Researcher: The target is a GAF domain-containing protein from Bhargavaea: MNEPTIYQNVIDTLRERLGFDFMALAMEDAPSGFSVRWRVASGNLNNRYRRIVLRSGRGIAGTVFKTGKPLLVPHVDPGRHVPIVLDYPIVNTEGLTSIAAVPLYDSGRVKGVLLGGYRGGRAEMTETHCLEMAAASASVPGFDGKELVSR

The starting design is a 67-residue minibinder: QRRPSRRSIRAKREQFRSQLQRVAEDAKRRIAAAISDRAERREWRRQIERAAELFMPFMLDQLEQQQ

Structure prediction before any mutation:
């Protein structure tokens, strides 16, 4: 079994267990290390997410990767969140109406980003969902959930 | 315009701690409803508690930087 299949199986399982319409995992492009890509997605409407390349600080994954902080948008309204839609290609491509994204840590560094979302206004992501997604890092190969201890 | 006092920062920290505890309890209830296997539920609860511990330092650091 190759590595992409393992990640796909894990993300499919997590999406089903947590009850999200959409879930995706972003990781650094090796060997460049300067960009982030959505590696796998579950519940996706199409495969356009594969074409998204994010730099540090750009888009959902780039922002979470740079800041190391969760990002929560309970309600995406194109008329009121135009800058978010324009800066968050995954939201536009997948038609998401509510999103949460969390950093995934390995050895004290952010090495990935996990995103969950809802469509059609059926539900809104909350801090509870963020915490569940952060806990899911233990289920994703290559992440230990440990951040820097110097606090 | 006022800078936060040490008492104000302590009060805000306690508010965040209480909020995070409530969020963690919500997450554990949702997992118990979603997963029937007892061993899997125990592992998820352990990971939720671990994740909550990781969230607290970030929130506290942000408060101290708002002087």
């Amino acid at each position: 079994m190759n590595e992409p299949t393992i990640y796909q199986n894990v993300i499919d399982t997590l999406r089903e267990r947590l009850g999200f319409d959409f879930m995706a995992l972003a990781m650094e492009d090796a060997p460049s290390g300067f960009s982030v890509r959505w590696r796998v997605a579950s519940g996706n409407l199409n495969n356009r997410y594969r074409r998204i390349v994010l730099r540090s600080g750009r888009g959902i994954a780039g922002t979470v990767f740079k800041t190391g902080k969760p990002l929560l948008v309970p309600h995406v309204d194109p008329g009121r969140h135009v800058p978010i839609v324009l800066d968050y290609p995954i939201v536009n491509t997948e038609g998401l109406t509510s999103i949460a994204a969390v950093p995934l840590y390995d050895s004290g560094r952010v090495k990935g980003v996990l995103l969950g979302g809802y469509r059609g206004g059926r539900a809104e992501m909350t801090e509870t969902h963020c915490l569940e997604m952060a806990a899911a890092s233990a289920s994703v190969p290559g992440f230990d959930g440990k951040e820097l201890v110097s606090r | 315009q006022r800078r936060p006092s040490r008492r104000s920062i302590r009060a805000k920290r306690e508010q965040f701690r209480s909020q995070l505890q409530r969020v963690a309890e919500d997450a554990k209830r949702r997992i118990a409803a979603a997963i029937s296997d007892r061993a899997e539920r125990r592992e998820w609860r352990r990971q939720i508690e671990r994740a909550a511990e990781l969230f607290m330092p970030f929130m506290l650091d942000q408060l101290e930087q708002q002087q």

How does it sit?

Modeller: The structures and binding effects here are model predictions, so experiments might show something different. The binder's first two helices lie against the target helix running from T128 to A138. Binder V23, I48 and A52 gather around target L131, while binder W44 and A51 meet target A135. Binder R30 and E40 form salt bridges with target E132 and R17, respectively. This design is our first reference.

Researcher: Does F58Q with Q62D hurt or help binding?

Modeller: It is predicted to help. In the binder's third helix, F58 rests on target E147, whereas Q58 has no lasting contact. Q62 only grazes target K69, but D62 settles against K69 and P70. A negative charge plausibly suits that lysine, though neither substitution is tested alone. This variant becomes the reference.

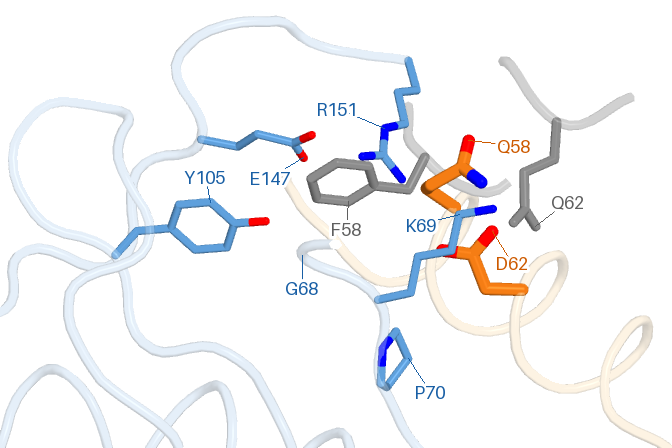
F58Q and Q62D near target K69, P70 and E147, with old side chains in gray, new ones in orange and target residues in blue. Dashes in these pictures mark polar contacts in a single prediction; only those that persist from model to model count as bonds in the text.

Researcher: What is the binding consequence of F16R with A34R?

Modeller: Enhanced binding is predicted. Both sit in the first helix, where position 16 makes no steady contact before or after. A34 hardly reaches target R17, but R34 hydrogen-bonds to the backbone of E16 and R17 and lies against L18. Arginine's reach and hydrogen-bond donors may explain the gain, although a contribution from R16 cannot be excluded. Binder R50 loses a backbone hydrogen bond to target D144. Both substitutions join the reference.

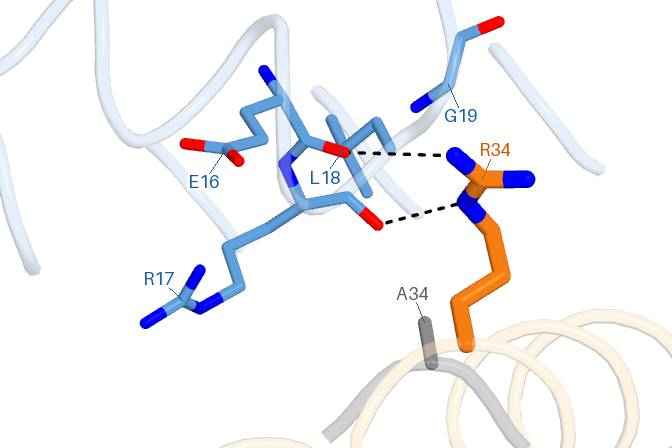
A34R beside target E16, R17, L18 and G19.

Researcher: Is V23A with L54R a gain or a loss?

Modeller: A predicted loss. In the first helix, V23 touches target E127, T128 and L131, while alanine keeps only E127. In the second, R54 adds hydrogen bonds to the backbone of target A134 and G145, where L54 has no steady contact. Binder I48 also loses target L131, so poorer packing around that leucine may outweigh the new bonds. The reference stays.

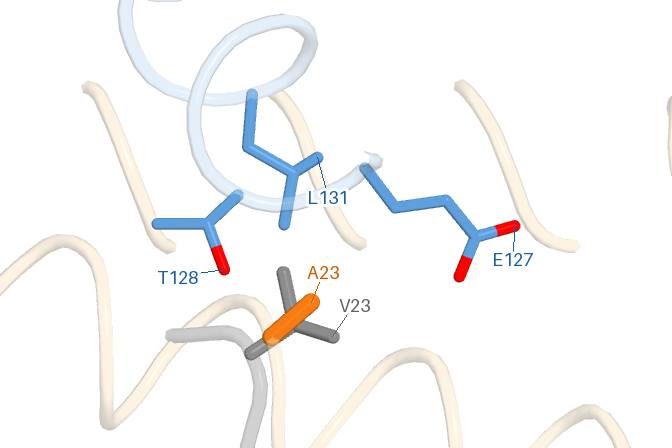
V23A beside target E127, T128 and L131.

Researcher: What happens when the binder carries V23A with D26E?

Modeller: Predicted binding deteriorates. A23 again misses target L131, while E26 touches target T128 just as aspartate does. Farther away, binder Q66 loses its backbone hydrogen bonds to target P70 and L72. Valine's branched side chain may be needed to reach the leucine, and neither substitution is kept.

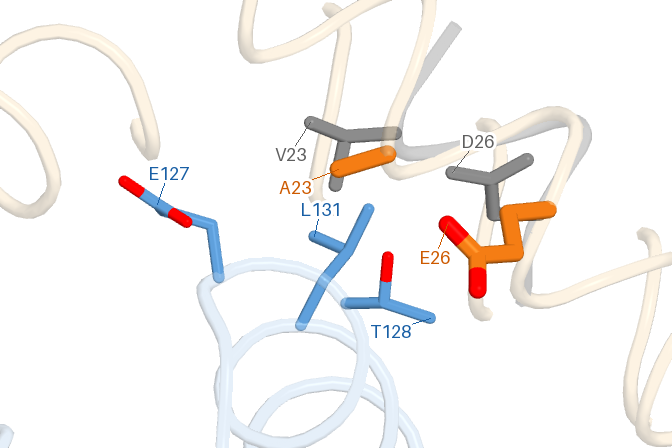
V23A and D26E with target E127, T128 and L131.

Researcher: Would R30A with A51V make a stronger or weaker binder?

Modeller: Much weaker, by prediction. R30, in the first helix, pairs with target E132 and hydrogen-bonds to the L18 backbone, whereas alanine merely brushes E132. V51, in the second helix, retains the contacts with target A134 and A135. Losing an arginine that ties two target helices together is a likely cost, though valine's extra bulk could also matter.

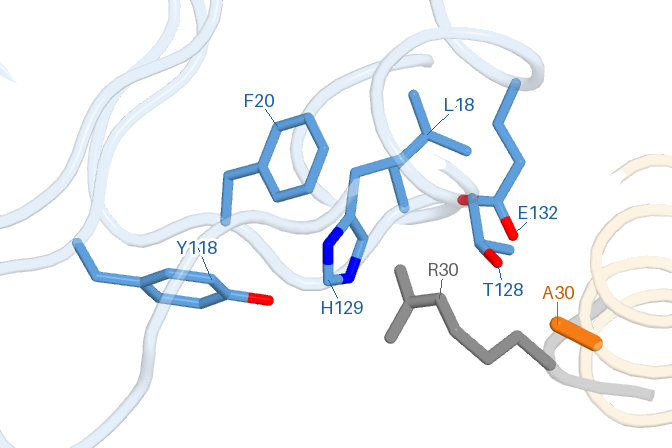
R30A among target L18, F20, H129 and E132.

Researcher: Does Q47E with F55W hurt or help?

Modeller: Neither, in the predictions. E47, in the second helix, keeps glutamine's contacts with target A135 and A138. In the following loop, F55 skims target A134 and E147, while W55 lies against P103, A134, L148 and V149. The contacts do not explain why this broader packing brings no net gain. The reference is unchanged.

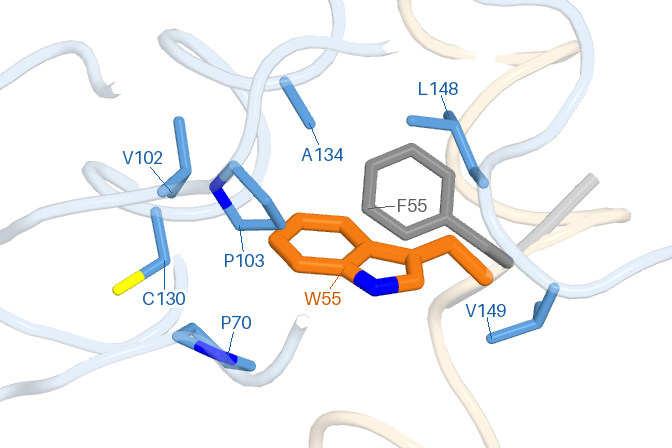
F55W near target P103, A134, L148 and V149.

Researcher: How would you summarise the effect of R34Q with A51L?

Modeller: Greatly reduced binding is predicted, with the binder in a different pose. Q34 hydrogen-bonds to target S139, replacing arginine's bonds to E16 and R17. Position 51 moves from target A134 and A135 to P70, C130 and L131. Leucine may be too large where the helices approach closely, but the lost arginine could equally contribute.

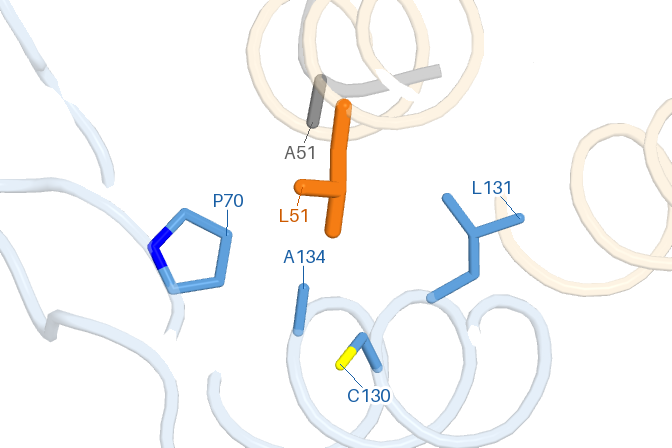
A51L near target P70, C130, L131 and A134, with the old binder laid onto the new pose.

Researcher: Do you see E40Y with Q65W as a gain or a loss?

Modeller: A large predicted loss. In the reference, E40 in the second helix pairs with target R17, and Q65 in the third grazes target K69. The variant cannot be placed reliably, so its contacts are unknown. Tyrosine cannot supply the salt bridge, which may be part of the cause.

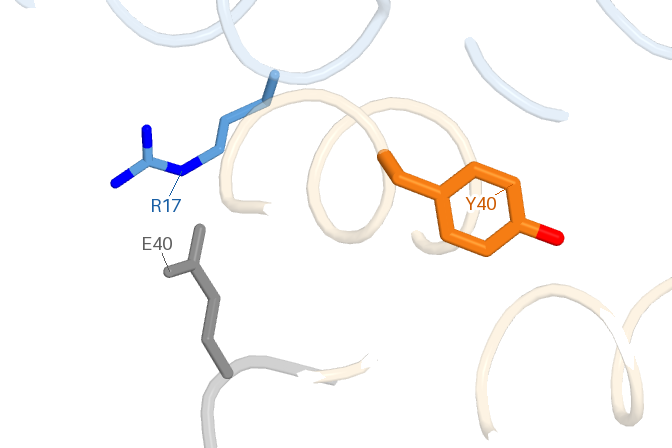
E40Y beside target R17, with the variant laid onto the earlier design's pose.

Researcher: What happens to binding with I35V and D62E?

Modeller: It is expected to stay level. In the loop after the first helix, valine touches target R17 as isoleucine does. E62 gives up contact with target P70 but forms a salt bridge with K69. Both substitutions preserve the side chain's character, which may be why they are tolerated. Neither is carried forward.

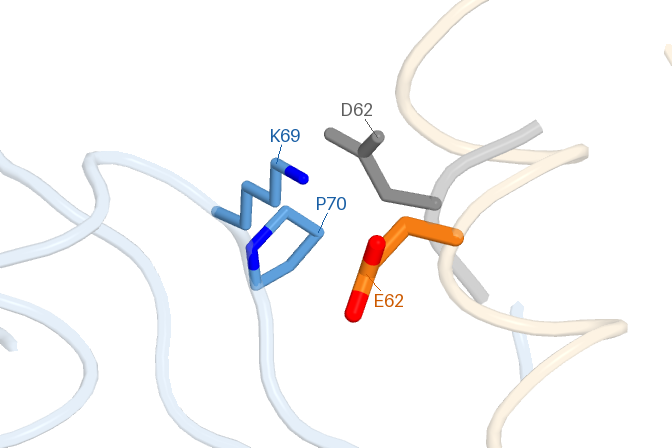
D62E beside target K69 and P70.

Researcher: Is the binder stronger or weaker with W44F and A51S?

Modeller: Far weaker, as modelled, and no dependable pose emerges. In the reference's second helix, W44 spans target L14, L18 and A136, and A51 faces A134 and A135. Phenylalanine may fill the hydrophobic space less well, while serine brings a hydroxyl to a nonpolar contact. Either could be responsible.

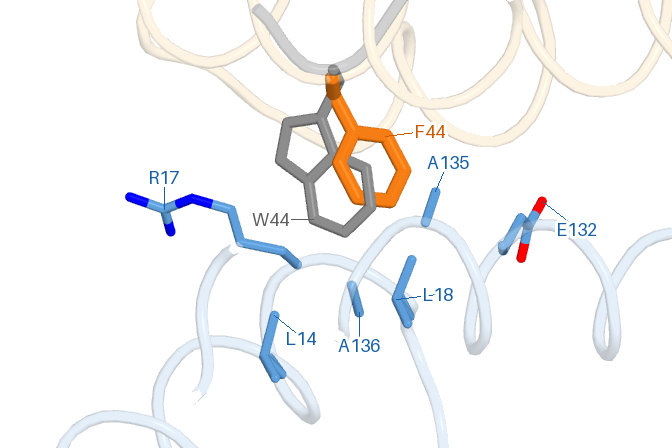
W44F near target L14, L18 and A136, with the variant laid onto the earlier design's pose.

Researcher: Does E40K with Q66F help or hurt?

Modeller: It hurts predicted binding badly. K40 replaces the salt bridge with a positive charge close to target R17, probably causing repulsion. In the third helix, F66 still touches target L71 but lacks glutamine's hydrogen bonds to the P70 and L72 backbone. Binder L63 also loses target C130.

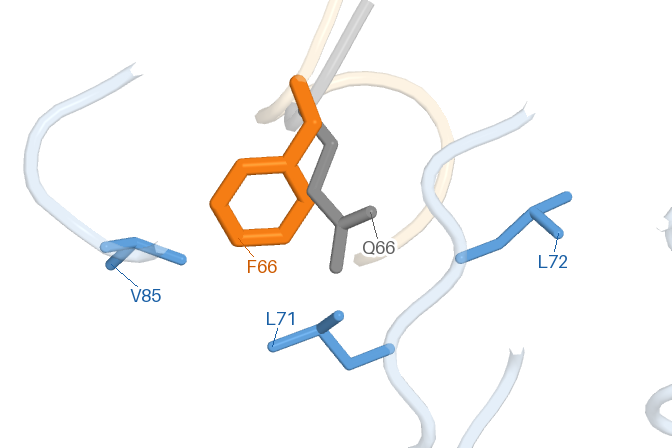
Q66F near target L71, L72 and V85, with the old binder laid onto the new pose.

Researcher: What follows for binding from A27H with R34D?

Modeller: Sharply reduced binding is predicted, without a trustworthy pose. A27, in the first helix, sits against target E132, where histidine may lack room. At position 34, aspartate's side chain cannot donate the hydrogen bonds that arginine gives to the backbone of target E16 and R17. The two effects cannot be separated.

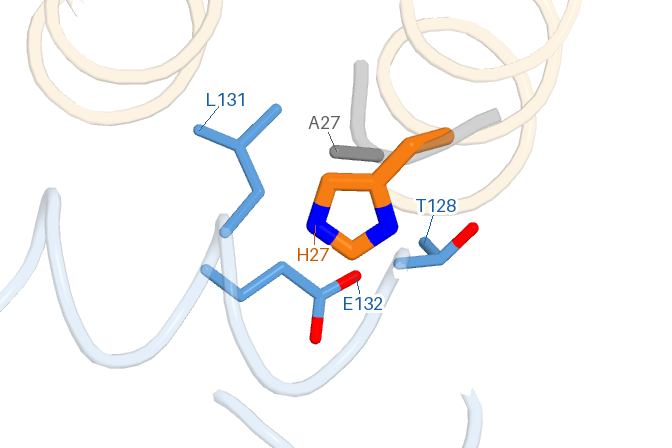
A27H near target T128, L131 and E132, with the variant laid onto the earlier design's pose.

Researcher: Would D26S with E40R be a gain or a loss?

Modeller: A large loss, according to the predictions. S26 retains little of aspartate's contact with target T128, and R40 puts a like charge beside target R17. Binder R34 also loses its bond to target E16. The resemblance to the E40K variant suggests that positive charge is poorly tolerated here.

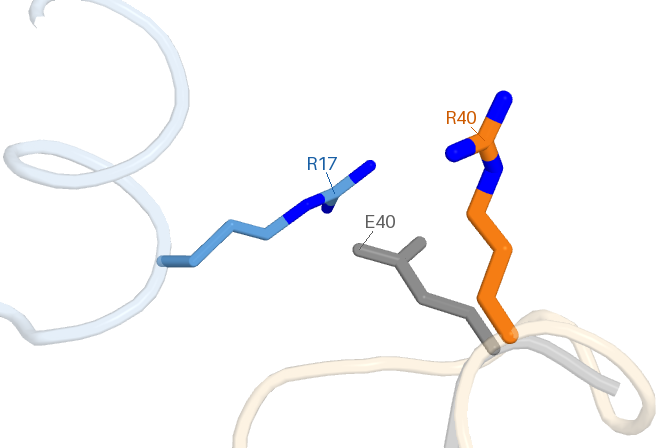
E40R beside target R17.

Researcher: What happens when V23A is combined with D62E?

Modeller: Modelled binding deteriorates, and the pose shifts. A23 loses target T128 and L131, while E62 trades packing against target K69 and P70 for a salt bridge with K69. Binder I48 leaves target L131 too. Since D62E is tolerated alongside I35V, suspicion falls on V23A, though it never appears alone.

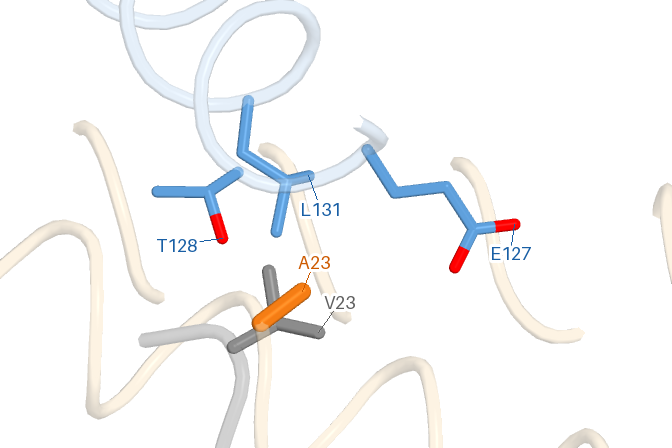
V23A with target E127, T128 and L131.

Researcher: Would you call E40Q with L60F stronger or weaker?

Modeller: Weaker, as computed. Q40 hydrogen-bonds to target R17 but cannot form the salt bridge. F60, in the third helix, touches target E127 as leucine does, although binder L63 loses that residue and binder D62 loses target P70. A neutral hydrogen bond may be an incomplete replacement for the charge pair.

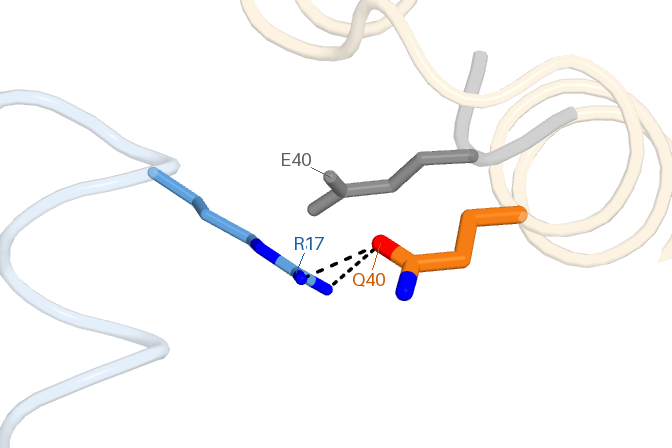
E40Q beside target R17.

Researcher: Does R30H with Q66E hurt or help?

Modeller: It is predicted to hurt. H30 hydrogen-bonds to target E132, but arginine's salt bridge and its bond to the L18 backbone are gone. E66 loses glutamine's hold on target P70, L71 and L72. Histidine probably lacks the reach, and glutamate lacks the amide that can donate a hydrogen bond to a backbone carbonyl.

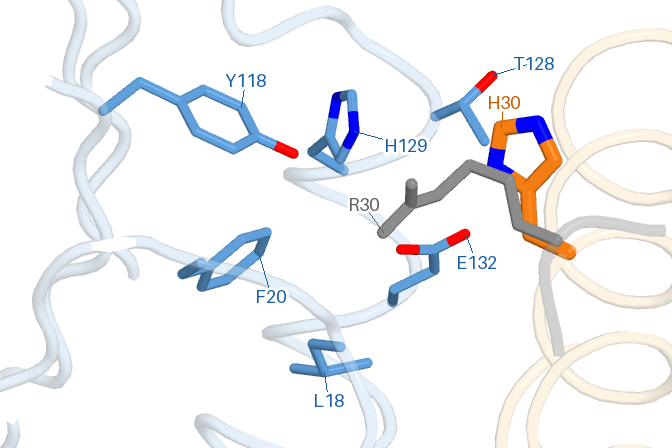
R30H among target L18, F20, H129 and E132.

Researcher: What is the consequence of E40Q with M59L?

Modeller: Reduced binding is expected. Q40 loses the salt bridge and scarcely reaches target R17. In the third helix, M59 rests against target P70 and C130, whereas L59 makes no lasting contact, and binder L63 loses target P70, E127 and C130. Flexible methionine may fit where branched leucine does not, though the missing charge could also explain the result.

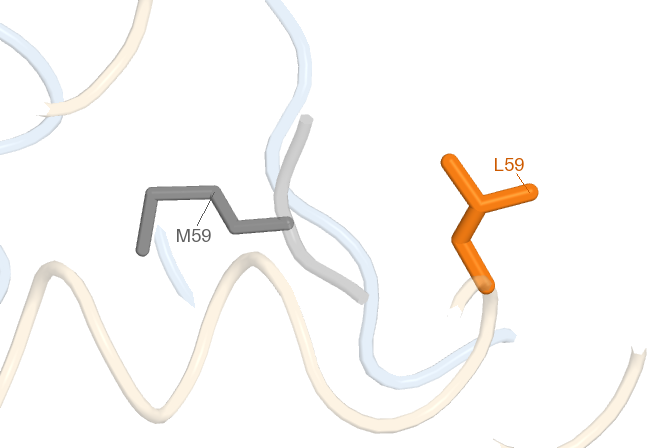
M59L, with the old binder laid onto the new pose and no target residue close enough to be drawn.

Researcher: Which design is best overall?

Modeller: The one carrying F16R, A34R, F58Q and Q62D, which is predicted to bind far better than the start, with a confidently modelled interface: QRRPSRRSIRAKREQRRSQLQRVAEDAKRRIAARISDRAERREWRRQIERAAELFMPQMLDDLEQQQ

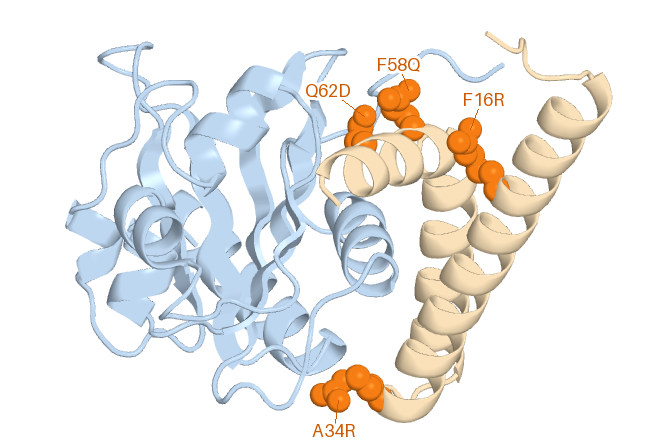
The whole final complex, with the target in pale blue, the binder in pale orange and side chains that differ from the start as orange spheres.

Researcher: What does this target want from a binder?

Modeller: With substitutions made in pairs, each position's preference is an inference. The predictions favor a hydrophobic centre: binder V23, I48, A52 and M56 around target L131, a large aromatic W44 against target L14 and L18, and M59 and L63 over target P70 and C130. Alanine appears to suit the close approaches at binder positions 27 and 51.

Around that centre, they favor arginines at binder positions 30 and 34 to reach the target backbone from E16 to L18, with R30 also pairing with target E132. They favor glutamate at 40 facing target R17, either acidic residue at 62 beside target K69, and glutamine at 66 for the backbone of target P70 and L72. They argue against shrinking binder V23 or W44, enlarging A27 or A51, or giving up those backbone hydrogen bonds, and against neutralising the charge at 40 or, especially, reversing it.